Minibinder design against a succinylglutamate desuccinylase/aspartoacylase family protein

An exposed strand edge offers backbone groups that need hydrogen-bond partners, while the nonpolar side chains around it need cover from water. A binder at such a site has to reconcile the strict geometry of the first task with the close fit of the second. This was the problem posed by a succinylglutamate desuccinylase/aspartoacylase family protein from Phyllobacteriaceae, of which the sequence below may be a single domain. All structures and outcomes here were predicted by a model, and none was checked by experiment.

Target sequence: MVIDLHSGGTSPLYLPCCLIRVGKTAAETAQLIELMHAFGAPIGSISDGSGGGGATTLSATAQALGIPALATELGGGASLSRAGETLARDGVLRVLKHMGILPAAIVEPAGPTRSMRVDGRQAFTYAPVRGIFEPAVTLGDEVRAGDLAGTIHPIAGPSESARSVQFAQSGLVACQRARHLPSPETACLSW

Starting binder, 64 residues: MDEEEIKFLKEMLKEKKDLSEEEIIEEIDEAIEAWAEGRSITIKNSSLRIYVKGNSVYLGVSKN

The two are predicted to dock like this:
Amino acid sequence: MVIDLHSGGTSPLYLPCCLIRVGKTAAETAQLIELMHAFGAPIGSISDGSGGGGATTLSATAQALGIPALATELGGGASLSRAGETLARDGVLRVLKHMGILPAAIVEPAGPTRSMRVDGRQAFTYAPVRGIFEPAVTLGDEVRAGDLAGTIHPIAGPSESARSVQFAQSGLVACQRARHLPSPETACLSW
Amino acid sequence: MDEEEIKFLKEMLKEKKDLSEEEIIEEIDEAIEAWAEGRSITIKNSSLRIYVKGNSVYLGVSKN
């Protein structure tokens, strides 16, 4: 199997999560769900590959070759935190113990994983215009469709008004992009 | 995918001799430490393959 540990760089900010793409069969999907829970991230994201969300290109290629794959997002930003390192290590060891590769290993018990689906493009909230995005929510907030996601403050034109941006779906704010000039900000919500 | 990711997947399909549980844990700890420090490493053995580059760690595990 393949485990993709990812954090840092210019990535959006994430709640710590493990991500899977559904398999070709219900049995393959059930195996991936078991491995996701063994990893023990607080969030588990399940994608069917529709609408653009989901696993990395490597993870999708591995699954096409019959190799089970887990992806992770362990914080984001410029660096890996100590909590992210601990989750990465313990998550990997738990998965390997679950598979029988490390049967004698003593590992920290997995915490609960909240399983969530990424339902295509509707899981994402995008800026409709160029400007500075002022978020109305924080990572881990639960929101409903129509709730205020944030405000875009245009920087082009002297008379342009701030514009409200609403969530397209109800769900958990699992991913949030930092404000940037001069382009429109993209806010992400994974279901 | 880049050429190194393709090479990593091809190596996953090959059989190799297993490491002990302690050796596997040591290689994982080294990989995570390198990742946290921004160092690039490659670890290859019969059961475990590790590829660290940039913001990503690819861990490949196979049964022999």

In the starting model, the binder's third strand paired with the target's N-terminal strand at Met1, Ile3 and Leu5. The binder's first helix lay against target Leu58, Thr61 and Ile67, and its second helix ran from target Leu102, past Val92 and Arg89, to Leu80. In each round a script edited the template, meaning the best design so far, and the variant was compared with it. All edits were in the binder.

Round 1 combined Glu21Arg, Ile25Asp and Trp35Ser in the second helix. Glu21 had hydrogen-bonded to the backbone of target Ala104 and Ala105, Ile25 had touched target Leu102, and Trp35 had covered target Leu5, His6, Ser7, Leu74 and Leu80. The variant was a poorer predicted binder, and the model could not place it reliably. Losing nonpolar cover at both ends of the helix may have been responsible, though no edit was isolated.

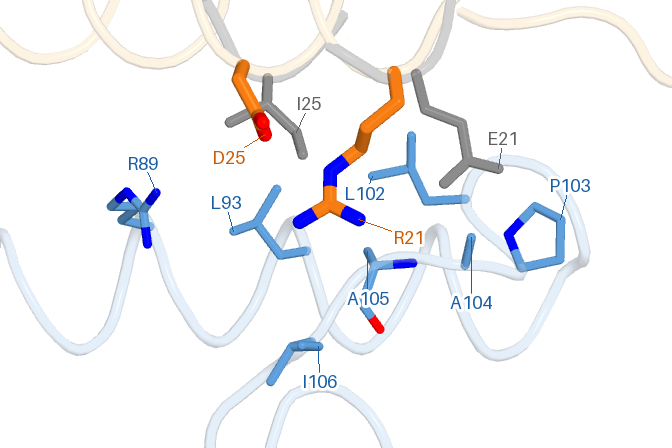
Glu21Arg and Ile25Asp, laid onto the earlier pose near target Arg89 and Leu102 to Ile106, with old side chains gray, new ones orange and target residues blue. Dashes in these pictures mark polar contacts in a single prediction; a bond that most other predictions lack is treated as absent in the text.

Round 2 tried Ala36Leu, where the alanine had touched target Glu85. The prediction was essentially unchanged. Leucine also reached target Leu80, but binder Ile32 and Trp35 gave up some of their packing, perhaps cancelling the gain.

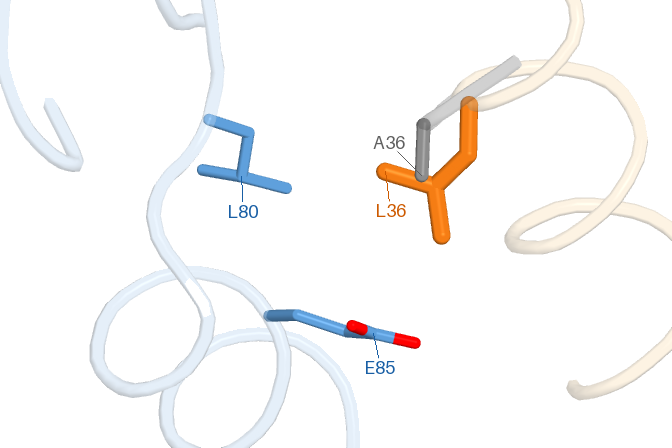
Ala36Leu with target Leu80 and Glu85.

Round 3 made Glu5Arg, Glu21Ser and Val61Arg. Glu5 had rested on target Leu58, Glu21 had held the target's Leu102 to Ala105 loop, and Val61 had paired with target Met1 while touching Leu96 and Ile101. The variant came out level in the prediction. Its pose shifted, and positions 21 and 61 largely let go. New hydrogen bonds from Arg5 to target Thr57 and binder Ser47 to target His6, plus a salt bridge from binder Arg49 to target Asp4, may have compensated.

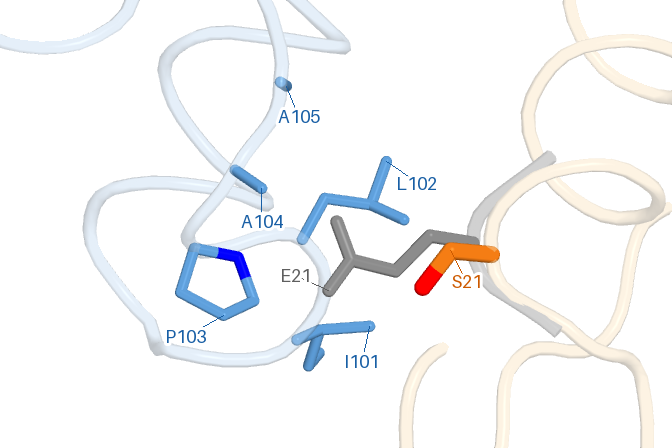
Glu21Ser beside target Ile101 to Ala105.

Round 4 brought Met1Leu, Tyr58Glu and Gly60Val. Binder Met1 had lain on target Thr57, Leu58 and Thr61, Tyr58 had touched target Asp4 and Leu58, and Gly60 had grazed target Met1. By the model, binding was about as likely as before. Leucine kept the methionine's partners, while Glu58 and Val60 found none that lasted, suggesting that the tyrosine's packing was dispensable.

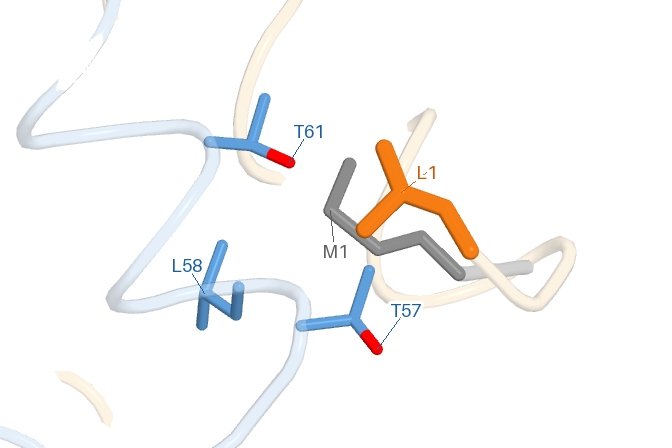
Met1Leu against target Thr57, Leu58 and Thr61.

Round 5 joined Leu13Asn, Ala36Ile and Tyr58Ala. The old residues had touched target Ile67, Glu85, and Asp4 with Leu58, respectively. Predicted binding held steady. Ile36 stayed on Glu85, and Asn13 and Ala58 lost contact. Binder Ile32 moved toward target Leu5 and binder Arg39 met target Leu80, possibly balancing the losses.

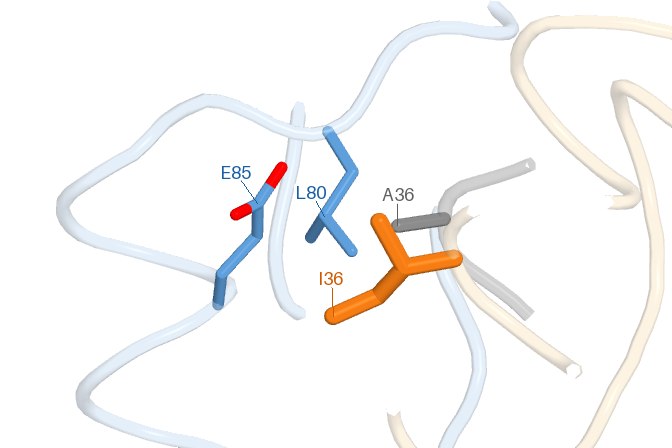
Ala36Ile near target Leu80 and Glu85.

Round 6 tested Ile32Leu in the second helix, where isoleucine had lain against target Glu85, Ala88 and Arg89. The variant was a comparable predicted binder. Leucine retained only Arg89, so the other contacts apparently counted for little.

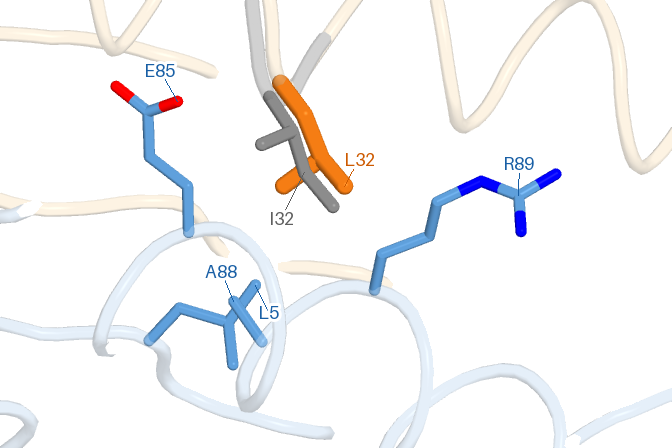
Ile32Leu among target Leu5, Glu85, Ala88 and Arg89.

Round 7 made Ile28Gly, Val57Ala and Leu59Ile. Ile28 and Leu59 had both touched target Val92, Val57 had touched target Leu5, and the two strand residues had paired with the target backbone. The variant came out far behind in the prediction, with no dependable pose. Shrinking positions 28 and 57 could have hollowed out the interface, and glycine tends to destabilize helices, but the edits could not be separated.

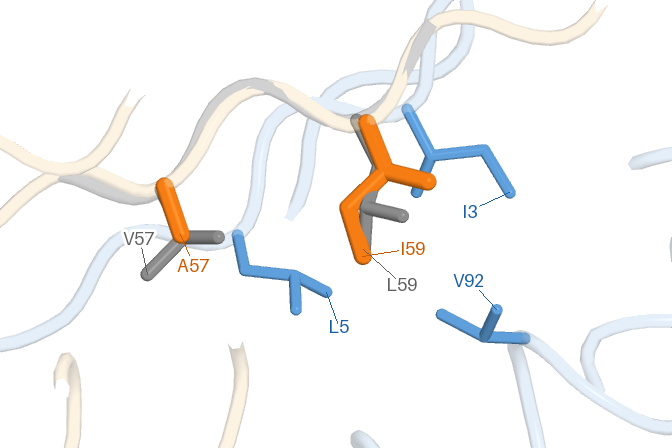
Leu59Ile and Val57Ala near target Ile3, Leu5 and Val92.

Round 8 tried Tyr58Ser alone, replacing the ring that had lain on target Asp4 and Leu58. The edit was predicted to strengthen binding, and the variant became the template. Serine had no lasting target contact in this model, so the contacts did not explain the gain. Relief of crowding was possible, although glutamate and alanine here had brought no net gain alongside other edits.

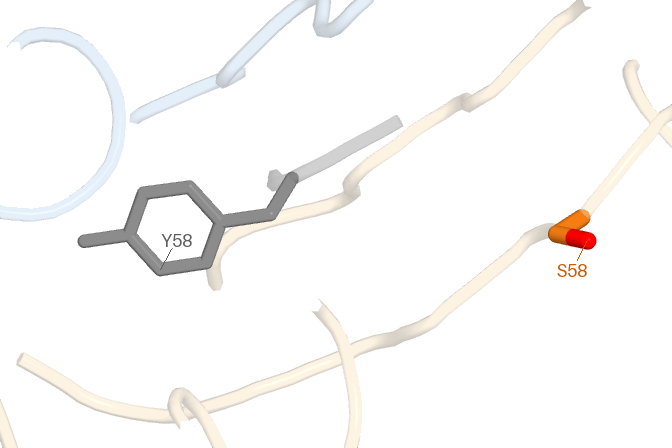
Tyr58Ser, with the old binder laid onto the new pose and no target residue close enough to draw.

Round 9 introduced Ile32Phe, at the position facing the target helix that carries Arg89. By the model, this variant was less likely to bind. The ring touched target Leu5, Ala88 and Arg89, and binder Asn55 gained hydrogen bonds to target Ser7. However, binder Ile28 left target Val92 and binder Glu21 lost its bond to target Ala105. A ring bulkier than leucine may have pushed the helix out of place.

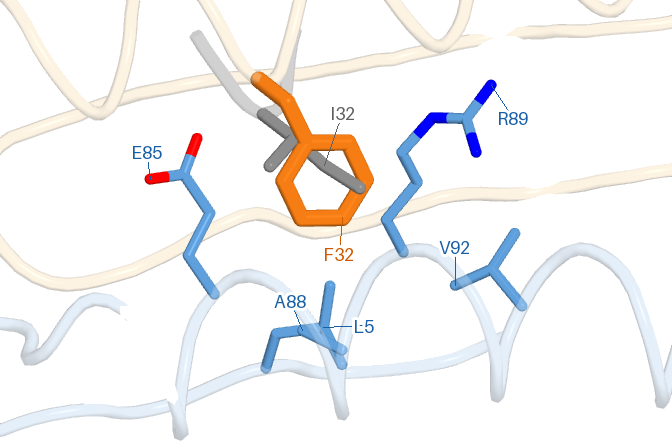
Ile32Phe among target Leu5, Glu85, Ala88, Arg89 and Val92.

Round 10 combined Asn45Glu, Ser46Gly and Val57Leu. Asn45 had touched target Gly9, Ser46 had brushed target Leu5 to Ser7, and Val57 had no stable contact in this template. The variant came out ahead in the prediction, and all three edits were carried forward. Leu57 packed against target Leu5 and paired with its backbone, while Glu45 and Gly46 stayed clear. Binder Asn55 paired with target Ser7 and touched Gly8, and binder Phe8 reached target Leu58. Firmer strand pairing was a plausible cause, though the credit belonged to the set.

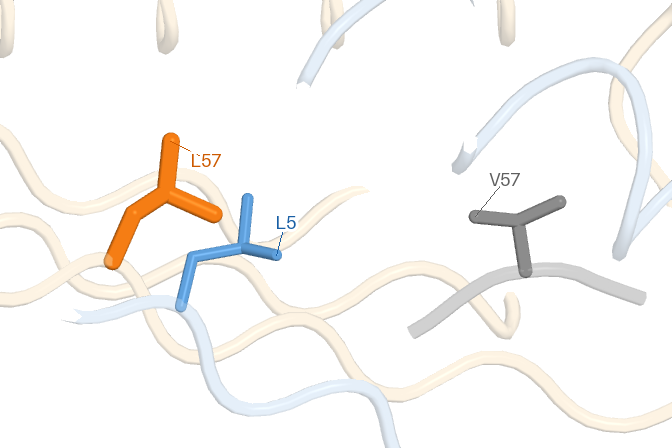
Val57Leu beside target Leu5, with the old binder laid onto the new pose.

Round 11 made Leu57Ile, exchanging the residue on target Leu5 for its isomer. The result was a much poorer predicted binder. Isoleucine kept both the backbone bond and the packing, while binder Phe8 lost target Leu58 and binder Asn55 lost target Gly8. These changes seemed small for so large an effect. Branching next to the backbone, which isoleucine shares with valine, may have fitted this spot less well.

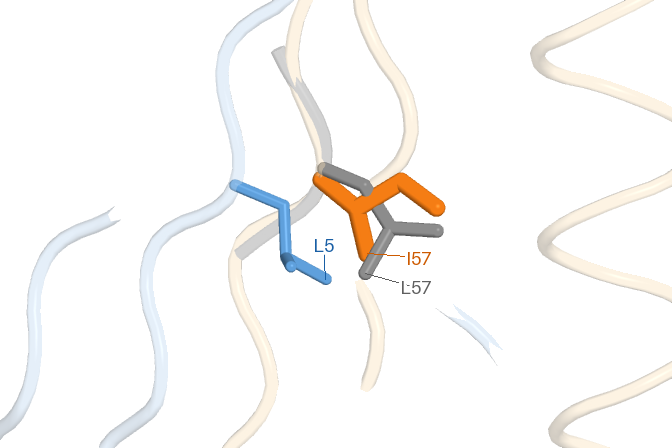
Leu57Ile against target Leu5.

Round 12 brought Ile32Val, Leu57Asp and Leu59Gln. Ile32 had touched target Glu85 and Arg89, and the leucines had paired with target Leu5 and Ile3. Together the edits were predicted to weaken binding greatly, and no reliable pose emerged. Burying a carboxylate and an amide along a nonpolar strand would be costly, which was the likeliest explanation.

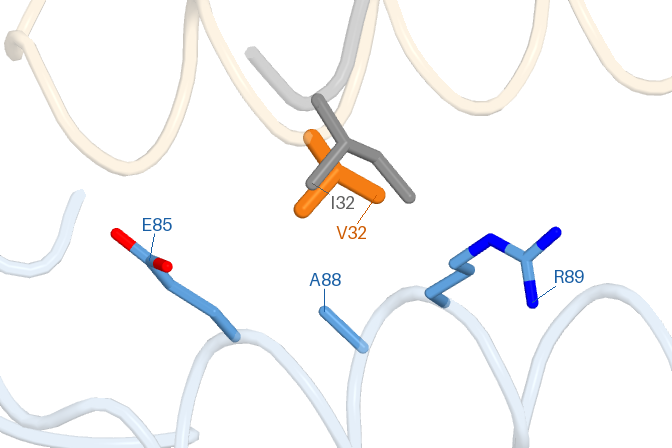
Ile32Val near target Glu85, Ala88 and Arg89.

Round 13 made Leu13Ile, Asn55Gln and Leu57Tyr. Leu13 had touched target Ile67, Asn55 had hydrogen-bonded to target Ser7, and Leu57 had sat on target Leu5. The variant was far less likely to bind, by the model. Ile13 kept its partner, but the pose moved, Gln55 and Tyr57 lost their hold, and binder Phe8 came away. The larger side chains probably disrupted this end of the strand pairing.

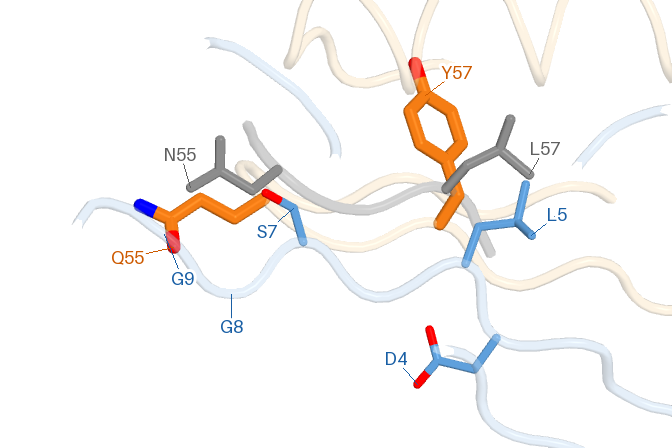
Asn55Gln and Leu57Tyr near target Asp4, Leu5, Ser7, Gly8 and Gly9.

Round 14 combined Glu5Ser, Ser56Thr and Leu59Ile. Glu5 had touched target Leu58, Ser56 had touched target His6, and Leu59 had made only its backbone bond to target Ile3. This was a better predicted binder and became the template. Ile59 kept that bond and reached target Val92, Ser5 met target Leu58 and Thr61, and Thr56 only skimmed the target. Binder Leu9 also gained target Ile67. Closer packing may have helped, as may the strand preference of threonine and isoleucine. Leu59Ile had also appeared in round 7, which pointed to its companions as the trouble there.

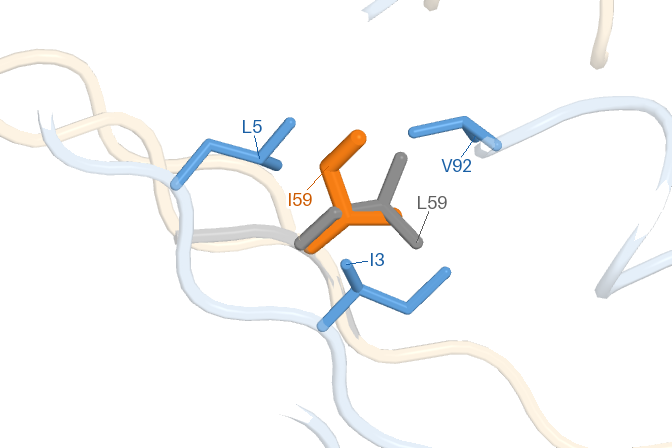
Leu59Ile with target Ile3, Leu5 and Val92.

Round 15 tested Ile6Leu, where isoleucine had just reached target Thr61. The prediction hardly moved. Leucine packed more fully on Thr61, but this peripheral contact seemed to add little.

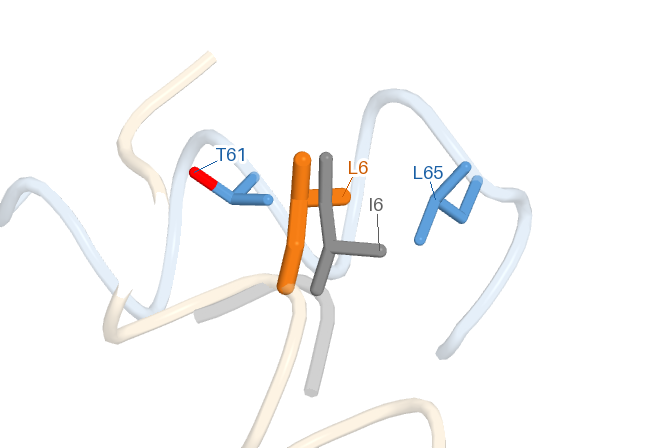
Ile6Leu near target Thr61 and Leu65.

Round 16 made Leu9Trp, Gly60Lys and Val61Tyr. Leu9 had nestled among target Leu58, Thr61, Ala62 and Ile67, Gly60 had grazed target Met1 and Val2, and Val61 had paired with target Met1 and touched Leu96 and Ile101. The variant came out even in the prediction. Trp9 made no steady contact, Lys60 lay on target Val2, and Tyr61 kept the backbone bond and Ile101. The preserved pairing may have made the lost helix contacts tolerable.

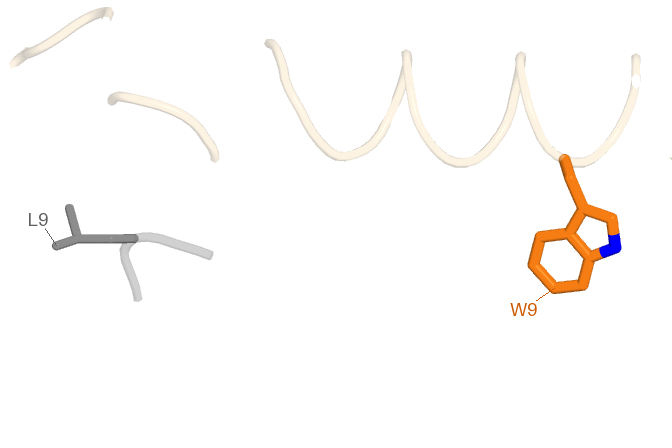
Leu9Trp, with the old binder laid onto the new pose and no target residue near enough to draw.

Round 17 joined Leu13Ala, Glu21Pro and Val61Glu. Leu13 had touched target Ile67, Glu21 had bonded to target Ala104 and Ala105, and Val61 had lain on target Leu96 and Ile101. Predicted binding was about the same. Ala13 and Pro21 lost nearly all contact, while Glu61 kept Ile101 and the backbone bond to target Met1. As in rounds 3 and 5, these outer side chains appeared replaceable.

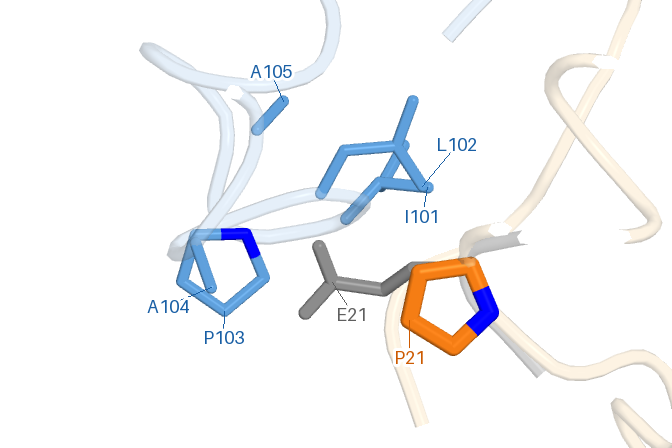
Glu21Pro beside target Ile101 to Ala105.

Round 18 tried Ile24Lys, where isoleucine had rested on target Leu102. The edit was predicted to weaken binding. Lysine still touched Leu102, and binder Asn55 gained a hydrogen bond to target Ser7, so lost contacts were not the explanation. A charged, flexible side chain probably suited this nonpolar patch less well.

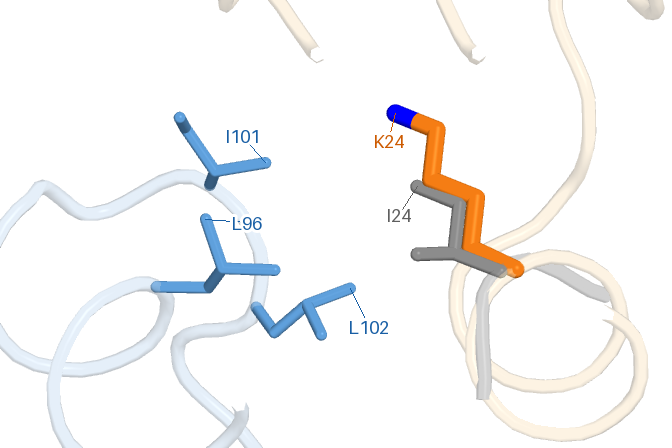
Ile24Lys near target Leu96, Ile101 and Leu102.

The best design overall was the template from round 14, carrying Glu5Ser, Asn45Glu, Ser46Gly, Ser56Thr, Val57Leu, Tyr58Ser and Leu59Ile. It was a far better predicted binder than the starting design, with a confidently modelled interface in which binder Ser58 now hydrogen-bonded to target Asp4.

Final sequence: MDEESIKFLKEMLKEKKDLSEEEIIEEIDEAIEAWAEGRSITIKEGSLRIYVKGNTLSIGVSKN

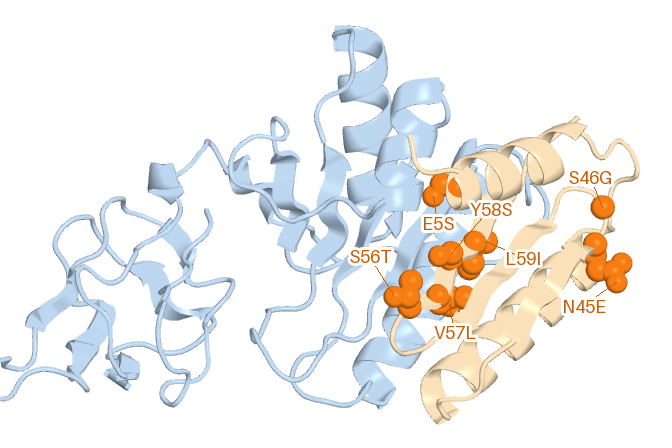
The final complex, with the target pale blue, the binder pale orange and side chains that differ from the start shown as orange spheres.

The predictions favored a binder that paired its backbone with target Met1, Ile3, Leu5 and Ser7 and flanked that seam with nonpolar side chains. Binder position 57 was especially sensitive, with leucine on target Leu5 clearly preferred to isoleucine. The best design also had asparagine at 55, a small serine at 58 and isoleucine at 59 toward target Val92. On the second helix, the predictions favored isoleucine at 24 against target Leu102 and a medium aliphatic residue at 32. Binder Ile25, Ile28 and Trp35 looked worth keeping, although each was changed only alongside other edits. Binder positions 6, 13, 21, 36 and 61 were more forgiving. The choices to avoid, by the model, were lysine at 24, phenylalanine at 32 and isoleucine at 57 and, on the evidence of combined edits, tiny, charged or aromatic residues at 57 and a polar one at 59.